# Nanobody variants against a MafI family immunity protein

The target is a MafI family immunity protein from Pseudomonas sp. M47T1, shown here as what may be only one domain of it.

Target sequence: MTVYDKIVLTFGRKFEGRLLPEILEGAMNYVGHGEARLAFEILCDHIAEHDVVITLAEYNEAIILAEEMGSNFEELPFVYIRKNLVVD

Starting nanobody (VHH), 120 residues: QVQLQESGGGLVQPGGSLRLSCAASGSTFSIFLMGWYRQDPGKGRELVALISKKGTKTYAGSVKGRFTISRDNAKNTVYLEMSSLKPEDTAVYYCNAQRLTLNGDLEGFWGQGTQVTVSS

Folding the sequences together gives this model.
Amino acid sequence: MTVYDKIVLTFGRKFEGRLLPEILEGAMNYVGHGEARLAFEILCDHIAEHDVVITLAEYNEAIILAEEMGSNFEELPFVYIRKNLVVD
Amino acid sequence: QVQLQESGGGLVQPGGSLRLSCAASGSTFSIFLMGWYRQDPGKGRELVALISKKGTKTYAGSVKGRFTISRDNAKNTVYLEMSSLKPEDTAVYYCNAQRLTLNGDLEGFWGQGTQVTVSS
Repeated sequence: MTVYDKIVLTFGRKFEGRLLPEILEGAMNYVGHGEARLAFEILCDHIAEHDVVITLAEYNEAIILAEEMGSNFEELPFVYIRKNLVVD
Repeated sequence: QVQLQESGGGLVQPGGSLRLSCAASGSTFSIFLMGWYRQDPGKGRELVALISKKGTKTYAGSVKGRFTISRDNAKNTVYLEMSSLKPEDTAVYYCNAQRLTLNGDLEGFWGQGTQVTVSS
């Protein structure tokens, strides 16, 4: 398990109660297959698709993690989240 | 460990401009998400602007189009160029640096703040 595996799992658990369990588990299962970046991207797709409001701290974690794993934070779903779903 | 020092605050008339600077020392500056926050007395700090290590910028709606965040990694400095200043922009402005630790915890460091006052 890489350091990003642990960080992505930790980030994902913050959304228990804000995403249906099967949706959250479906994204997080990719971590166990060595696909932490994909898991993170699918999680963020779900956050945007279901209009999950996130905190500024959660947004800051997401932008840092995206850039460390090579996700393009200037594209969907991140642009939508940044514009519409972040509360201070 | 990083230490942050803001400068460039002061008194300015409405419609005026200021440039804030935040110099960082200690740890490697280029790995941090850098930001500017501001605070009125008795209130919490509100986000003004963020700039990621790769240069992605985020602005509060109230300042978008008037303020510009930038960073110079060679000088370990982040800037806030403020224009079209309004009395509502009066606040203490704080520089912030954030990173994720190896455990996934968000670790942050704050400067001491610099006063910006917009008054006739």

Residues were numbered sequentially along each chain as shown, not by an antibody scheme. The structures were modelled, and each effect on binding was likewise computed, from how a structure prediction model judged the interface; nothing was measured, and whether any of these designs really binds is unknown.

In the starting model, the nanobody covered a mostly helical face of the target that mixed oily and polar residues. From CDR1, binder Leu33 sat against target Asn60, Ile63 and Ile64. From CDR3, binder Leu100 lay on target Glu61, Ile64 and Leu65, while binder Leu106 met target Ala57 and Glu61 and binder Gln98 hydrogen-bonded to target Asn60. CDR2 gathered around target Glu67, which received hydrogen bonds from the side chains of binder Ser52 and Thr56 and from the backbones of binder Lys53 and Lys54. Framework residues Tyr37 and Leu47 of the binder rested on target Leu56.

Each variant below was built on the incumbent, the best design so far, and compared with it.

## 1. Thr56Ser/Gly104Pro/Leu106Phe

For binding to the target, Thr56Ser/Gly104Pro/Leu106Phe was predicted to be strongly harmful, and the incumbent stayed as it was. Binder Thr56, in CDR2, had touched target Ile63 and Glu74 and hydrogen-bonded to target Glu67 and Glu74. In CDR3, binder Gly104 had made only slight contact with target Ile7 and Glu61, and binder Leu106 had covered target Ala57 and Glu61. The variant's placement on the target was too uncertain for its new contacts to be read. The contacts therefore gave no explanation, and the three replacements could not be told apart.

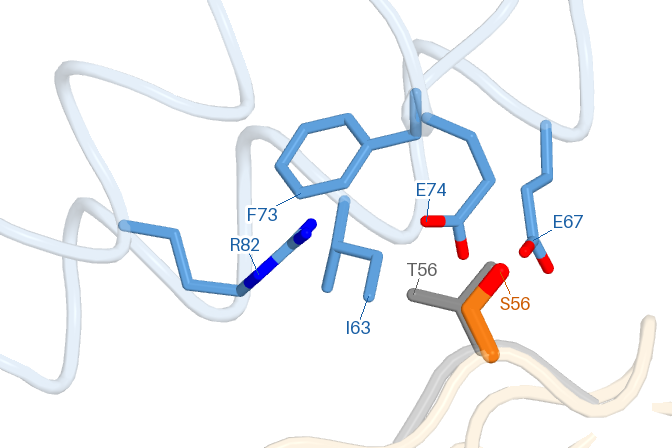
Thr56Ser, with the variant laid onto the earlier design's pose, near target Ile63, Glu67, Phe73, Glu74 and Arg82; the old side chain is gray, the new one orange and the target's residues blue. Throughout, dashed lines are the polar contacts of just the one model drawn; the text counts only contacts that most of the models share.

## 2. Leu50Ser

Variant Leu50Ser, scored against the target: no appreciable change in predicted affinity. The incumbent was kept. Binder Leu50, in CDR2, had lain against target Tyr59; serine instead hydrogen-bonded to target Asn60. The binder also shifted in the model. Binder Leu100 gained contact with target Tyr4, Ile7 and Glu68, while binder Tyr37 left target Leu56 and binder Gln98 lost its hydrogen bond to target Asn60. These gains and losses may have roughly cancelled, so position 50 appeared to tolerate a small polar side chain.

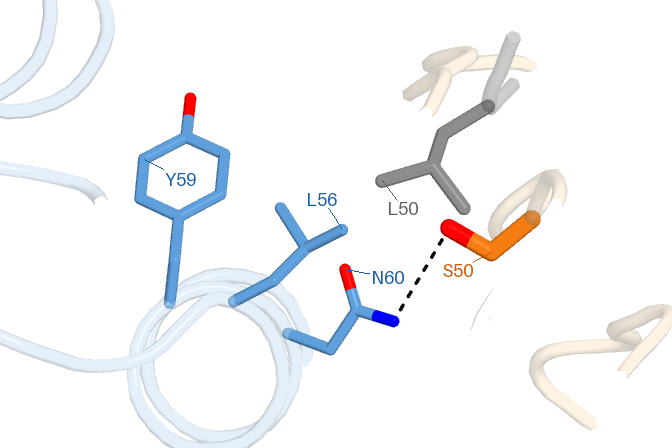
Leu50Ser, with target Leu56, Tyr59 and Asn60.

## 3. Lys53Ala

With Lys53Ala introduced, the predicted affinity of the binder for the target rose clearly, and the variant became the incumbent. Binder Lys53, in CDR2, had reached target Glu67 through a backbone hydrogen bond; its side chain made no listed contact. In the new model, Ala53 only grazed Glu67. The contacts did not explain the gain, since a bond was lost and none appeared. They did suggest that the long, charged lysine side chain had been contributing little, even with an acidic residue close by.

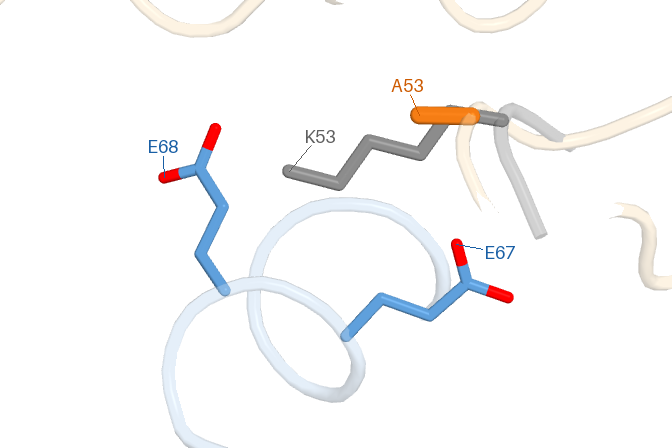
Lys53Ala, with target Glu67 and Glu68.

## 4. Ser52Thr/Gln98Ala/Leu106Tyr

The Ser52Thr/Gln98Ala/Leu106Tyr variant was thought, by prediction, to leave this binder clearly better able to bind the target. All three replacements were carried forward. In CDR2, binder Thr52 kept Ser52's hydrogen bond to target Glu67 and added contact with Glu67 and Phe73. In CDR3, Gln98 had hydrogen-bonded to target Asn60, whereas Ala98 simply lay against it. Leu106 had covered target Ala57 and Glu61; Tyr106 covered both, plus Asn60, to which it also hydrogen-bonded. Binder Tyr37 and Arg45, in the framework, now reached target Val87 in a loop, and the backbone of Arg45 bonded to target Asp88. Tyrosine's mix of ring and hydroxyl probably suited this partly polar patch, but the shares of the three replacements remained unknown at this point.

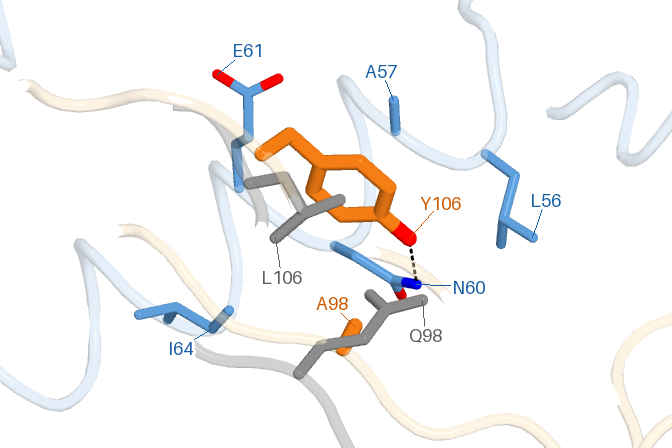
Leu106Tyr and Gln98Ala, with target Leu56, Ala57, Asn60, Glu61 and Ile64.

## 5. Tyr106Leu

Computed effect of Tyr106Leu in the binder: it weakened binding to the target, by a clear margin. The incumbent kept Tyr106. This variant undid one of the previous replacements on its own. Binder Tyr106 had touched target Ala57, Asn60 and Glu61 and hydrogen-bonded to Asn60; Leu106 kept only the contacts with Ala57 and Asn60. The backbone bond from binder Lys54 to target Glu67 also disappeared. Leucine has no polar group to offer Asn60, which probably accounted for part of the loss.

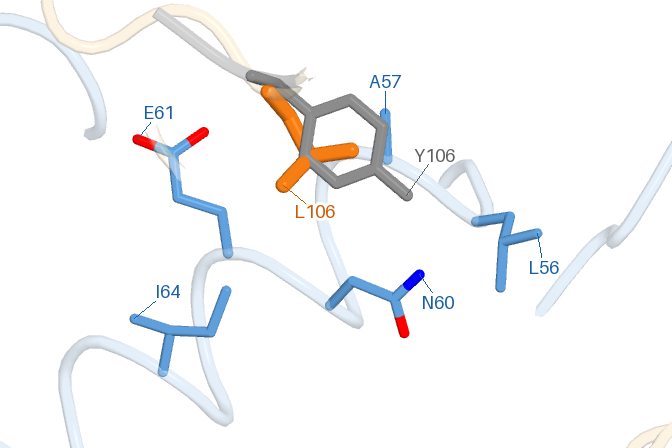
Tyr106Leu, with target Leu56, Ala57, Asn60, Glu61 and Ile64.

## 6. Ala98Ile

The Ala98Ile variant's predicted affinity for the target decreased sharply, so Ala98 was retained. Binder Ala98, in CDR3, had sat against target Asn60. Isoleucine kept that contact and added target Ile64, and binder Tyr37 gained a hydrogen bond to Asn60. In exchange, the framework lost its hold on the target's loop: binder Tyr37 and Arg45 came away from target Val87, and Arg45 lost its salt bridge with target Asp88. The bulkier side chain may have been too large for the space, at the expense of those framework contacts.

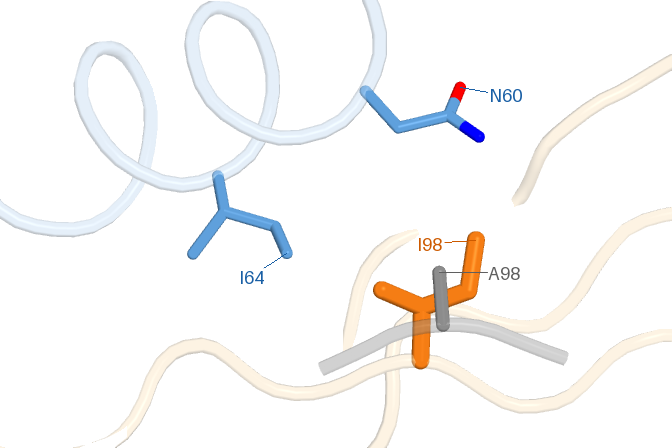
Ala98Ile, with target Asn60 and Ile64.

## 7. Thr56Ile

For binding to the target, Thr56Ile was predicted to be clearly beneficial, and it was carried forward into a new incumbent. By this stage binder Thr56, in CDR2, hydrogen-bonded to target Glu67 and lay against target Phe73. Isoleucine gave up the hydrogen bond and kept the contact with Phe73, while binder Thr52 lost its own contact with that ring. A larger, wholly nonpolar side chain was probably a better match for an aromatic neighbor, enough to outweigh the missing bond.

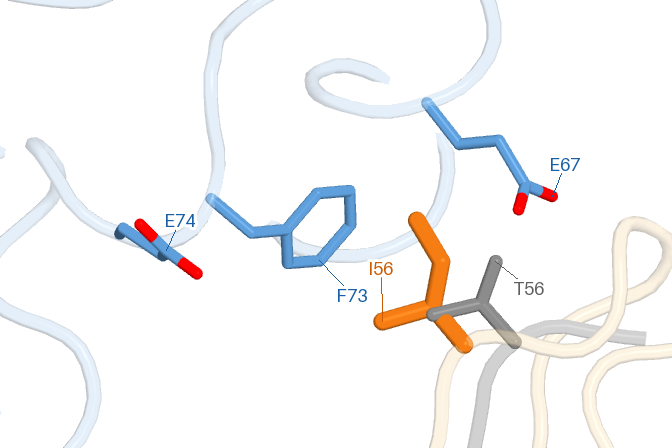
Thr56Ile, with target Glu67, Phe73 and Glu74.

## 8. Tyr106Leu

Variant Tyr106Leu, scored against the target: a large predicted loss in affinity. This was the replacement of variant 5 again, now made with Ile56 in place, and again Tyr106 stayed. Leu106 still touched target Ala57, Asn60 and Glu61, as Tyr106 had, but the hydrogen bond to Asn60 was gone. Binder Tyr37 also left target Val87, and binder Arg45 lost its salt bridge with target Asp88. With the direct nonpolar contacts unchanged, the missing polar interaction was the likelier local cause.

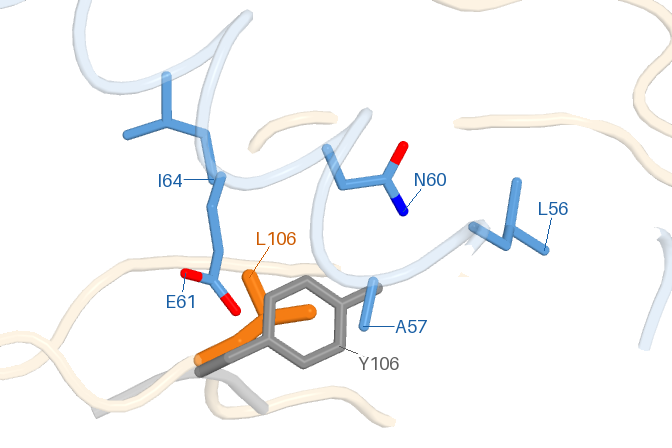
Tyr106Leu in the Ile56 background, with target Leu56, Ala57, Asn60, Glu61 and Ile64.

## 9. Ala53Pro/Tyr59Trp/Tyr106Phe

With Ala53Pro/Tyr59Trp/Tyr106Phe introduced, the predicted affinity of the binder for the target fell steeply, and the incumbent was kept. Binder Ala53 had made a backbone hydrogen bond to target Glu67; Pro53 hardly met that residue. Binder Tyr59, also in CDR2, had bonded through its backbone to target Arg82, and Trp59 did the same. Phe106 kept the contacts with target Ala57, Asn60 and Glu61 but, lacking a hydroxyl, not the hydrogen bond to Asn60. That loss may have contributed, though the variant could not separate it from the other two replacements.

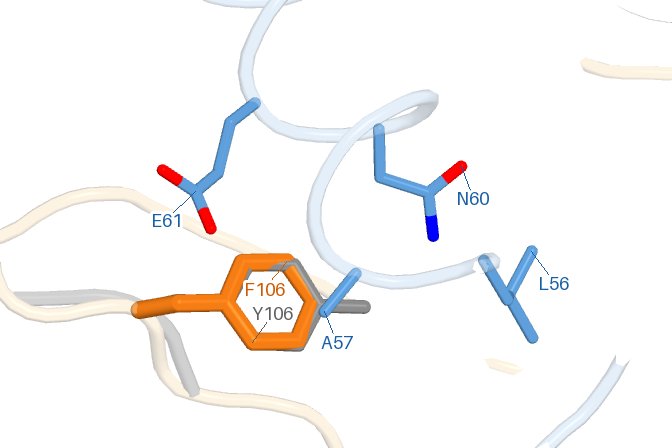
Tyr106Phe, with target Leu56, Ala57, Asn60 and Glu61.

## 10. Leu33Phe/Tyr59Leu/Leu100Ser

The Leu33Phe/Tyr59Leu/Leu100Ser variant was thought, by prediction, to leave this binder far less able to bind the target. None of it was kept. Binder Leu33 had rested on target Asn60, Ile63 and Ile64, binder Tyr59 had bonded through its backbone to target Arg82, and binder Leu100 had covered target Glu61, Ile64 and Leu65. The model did not settle on a reliable placement, so the new contacts could not be read. Putting small, polar serine beside Ile64 and Leu65 was a plausible contributor, but the combination proved nothing about any single position.

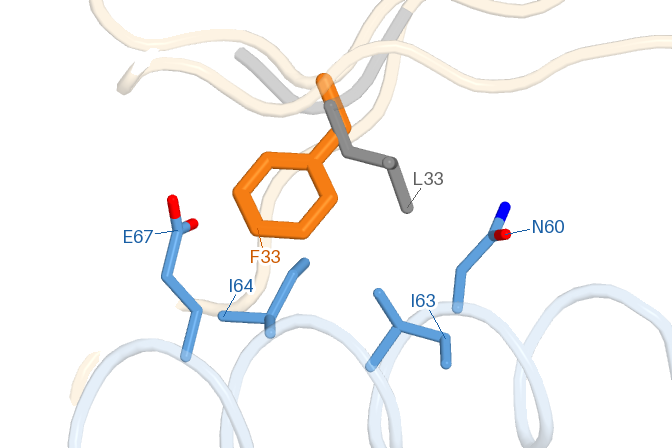
Leu33Phe, with target Asn60, Ile63, Ile64 and Glu67.

## 11. Leu33Ala

Computed effect of Leu33Ala in the binder: it severely weakened binding to the target, and Leu33 was retained. Leu33, in CDR1, had lain against target Asn60, Ile63 and Ile64; Ala33 made only faint contact with Ile64. The binder also shifted. Its Tyr37 moved from target Leu56 and Val87 to Tyr59, Asn60 and Ile63, and its Arg45 lost target Val87. Alanine was probably too small to fill the space leucine had occupied between the two isoleucines.

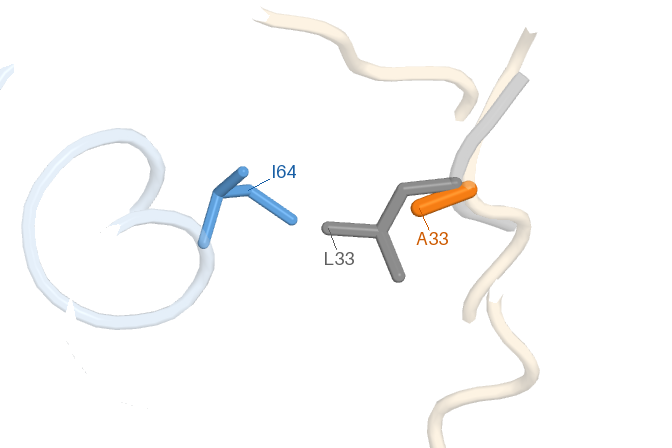
Leu33Ala, with the old binder laid onto the new pose, beside target Ile64.

## 12. Gly104Trp

The Gly104Trp variant's predicted affinity for the target was maintained, with no appreciable difference, and the incumbent kept its glycine. Binder Gly104, in CDR3, had only brushed target Ile7. Tryptophan spread over target Val3, Ile7, Leu65 and Glu68. The contacts did not explain why so much added surface brought no predicted gain.

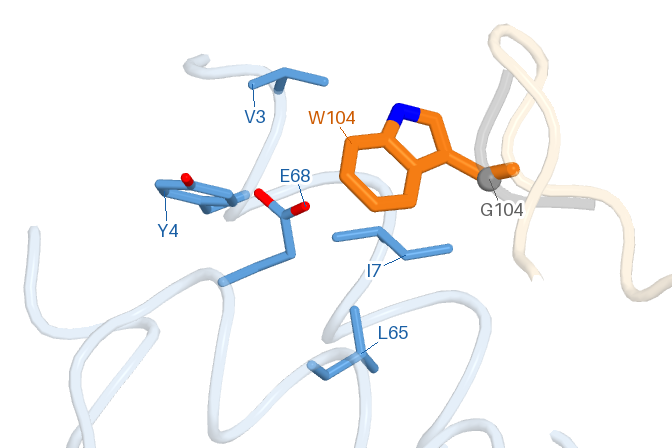
Gly104Trp, with target Val3, Tyr4, Ile7, Leu65 and Glu68.

## 13. Ile56Thr/Ala98Gln/Tyr106Phe

For binding to the target, Ile56Thr/Ala98Gln/Tyr106Phe was predicted to be strongly harmful; the incumbent was unchanged. Thr56 still touched target Phe73, as Ile56 had. Where Ala98 had merely lain on target Asn60, the Gln98 side chain hydrogen-bonded to Asn60 and to the backbone of Ala57 and also met Ile64. Phe106 left Ala57 and Asn60 for target Ile7, Glu61, Ile64 and Leu65. Binder Tyr37 and Arg45 lost target Val87. Without its hydroxyl, residue 106 could no longer bond to Asn60, a possible factor among three entangled replacements.

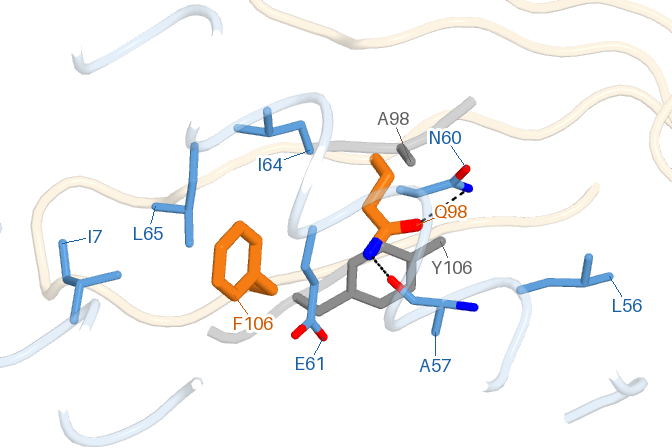
Tyr106Phe and Ala98Gln, with target Ile7, Leu56, Ala57, Asn60, Glu61, Ile64 and Leu65.

## 14. Leu100Met

Variant Leu100Met, scored against the target: no appreciable change in predicted affinity. The incumbent kept Leu100. Both side chains, in CDR3, lay against target Glu61, Ile64 and Leu65. Methionine is also nonpolar and of similar size, which probably explained the even result.

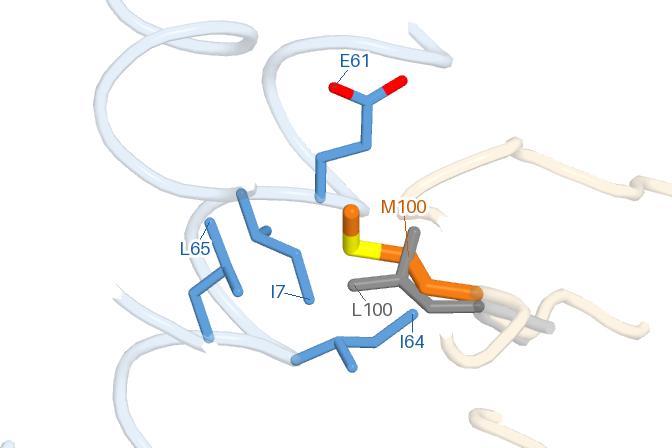
Leu100Met, with target Ile7, Glu61, Ile64 and Leu65.

## 15. Leu100Arg

With Leu100Arg introduced, the predicted affinity of the binder for the target fell heavily, and Leu100 was kept. Leucine's contacts with target Glu61, Ile64 and Leu65 gave way to a salt bridge between Arg100 and target Glu68. The backbone bonds from binder Ala53 and Lys54 to target Glu67 were lost as well. One new charge pair probably did not repay the loss of nonpolar contact.

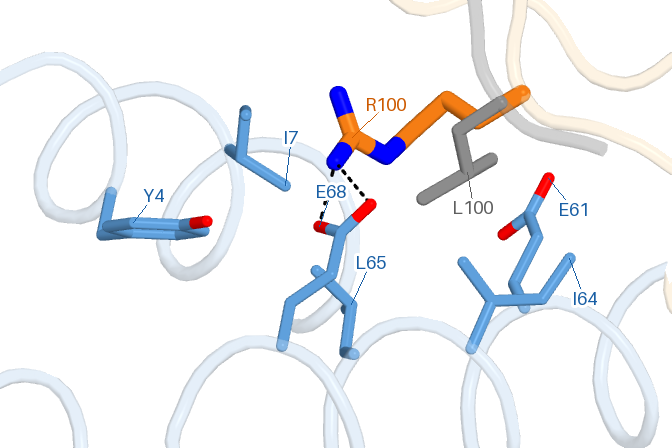
Leu100Arg, with target Tyr4, Ile7, Glu61, Ile64, Leu65 and Glu68.

## 16. Leu33Arg/Thr58Pro/Leu100Tyr

The Leu33Arg/Thr58Pro/Leu100Tyr variant was thought, by prediction, to leave this binder far less able to bind the target, and the incumbent stood. Leu33 and Leu100 had held their usual nonpolar places, and binder Thr58, in CDR2, had made slight contact with target Arg82. No trustworthy placement emerged for the variant. A charged arginine beside target Ile63 and Ile64 was a likely problem, but the three effects could not be separated.

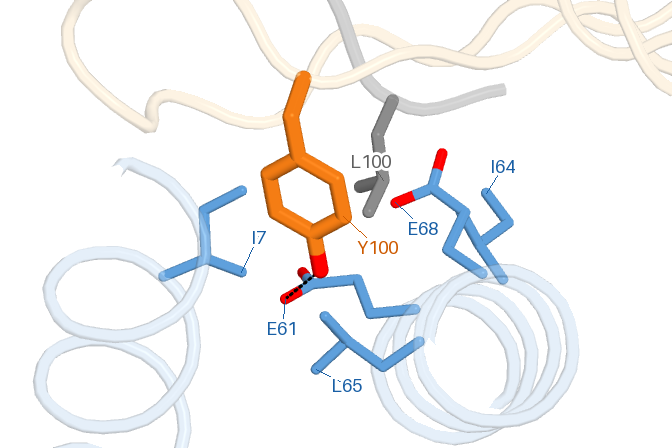
Leu100Tyr, with target Ile7, Glu61, Ile64, Leu65 and Glu68.

## Final design

The last incumbent was the best design overall. It carried Ser52Thr, Lys53Ala, Thr56Ile, Gln98Ala and Leu106Tyr, and its predicted binding was far better than that of the starting nanobody.

Final sequence: QVQLQESGGGLVQPGGSLRLSCAASGSTFSIFLMGWYRQDPGKGRELVALITAKGIKTYAGSVKGRFTISRDNAKNTVYLEMSSLKPEDTAVYYCNAARLTLNGDYEGFWGQGTQVTVSS

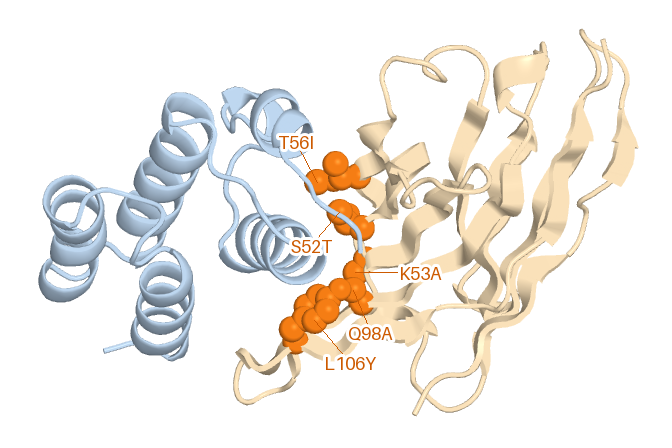
The whole final complex, with the target pale blue, the binder pale orange and the side chains that differ from the start shown as orange spheres.

## What this target wants from a binder

The predictions favor a nonpolar core. Position 33 needs leucine's bulk against target Ile63 and Ile64, since alanine alone was costly. Position 100 wants a medium-sized nonpolar side chain over Ile64 and Leu65: leucine and methionine scored alike, while arginine scored far worse.

Beside that core, position 106 favors tyrosine, which can both cover Ala57 and bond to Asn60. Leucine lost out there twice, and phenylalanine appeared only in failed combinations. Position 98 favors a small residue; isoleucine was poor, while the choice of alanine over glutamine was never isolated.

In CDR2, isoleucine at 56 suits Phe73, and alanine at 53 is preferred to lysine. Threonine at 52 fits Glu67 but arrived with other replacements, so its own value is unproven. Positions 50 and 104 look permissive. Framework Tyr37 and Arg45 are worth protecting, because their contacts with Val87 and Asp88 vanished in several weakened variants.

What the predictions advise against is charge at 100, lost bulk at 33, added bulk at 98, and counting contacts as proof of a gain.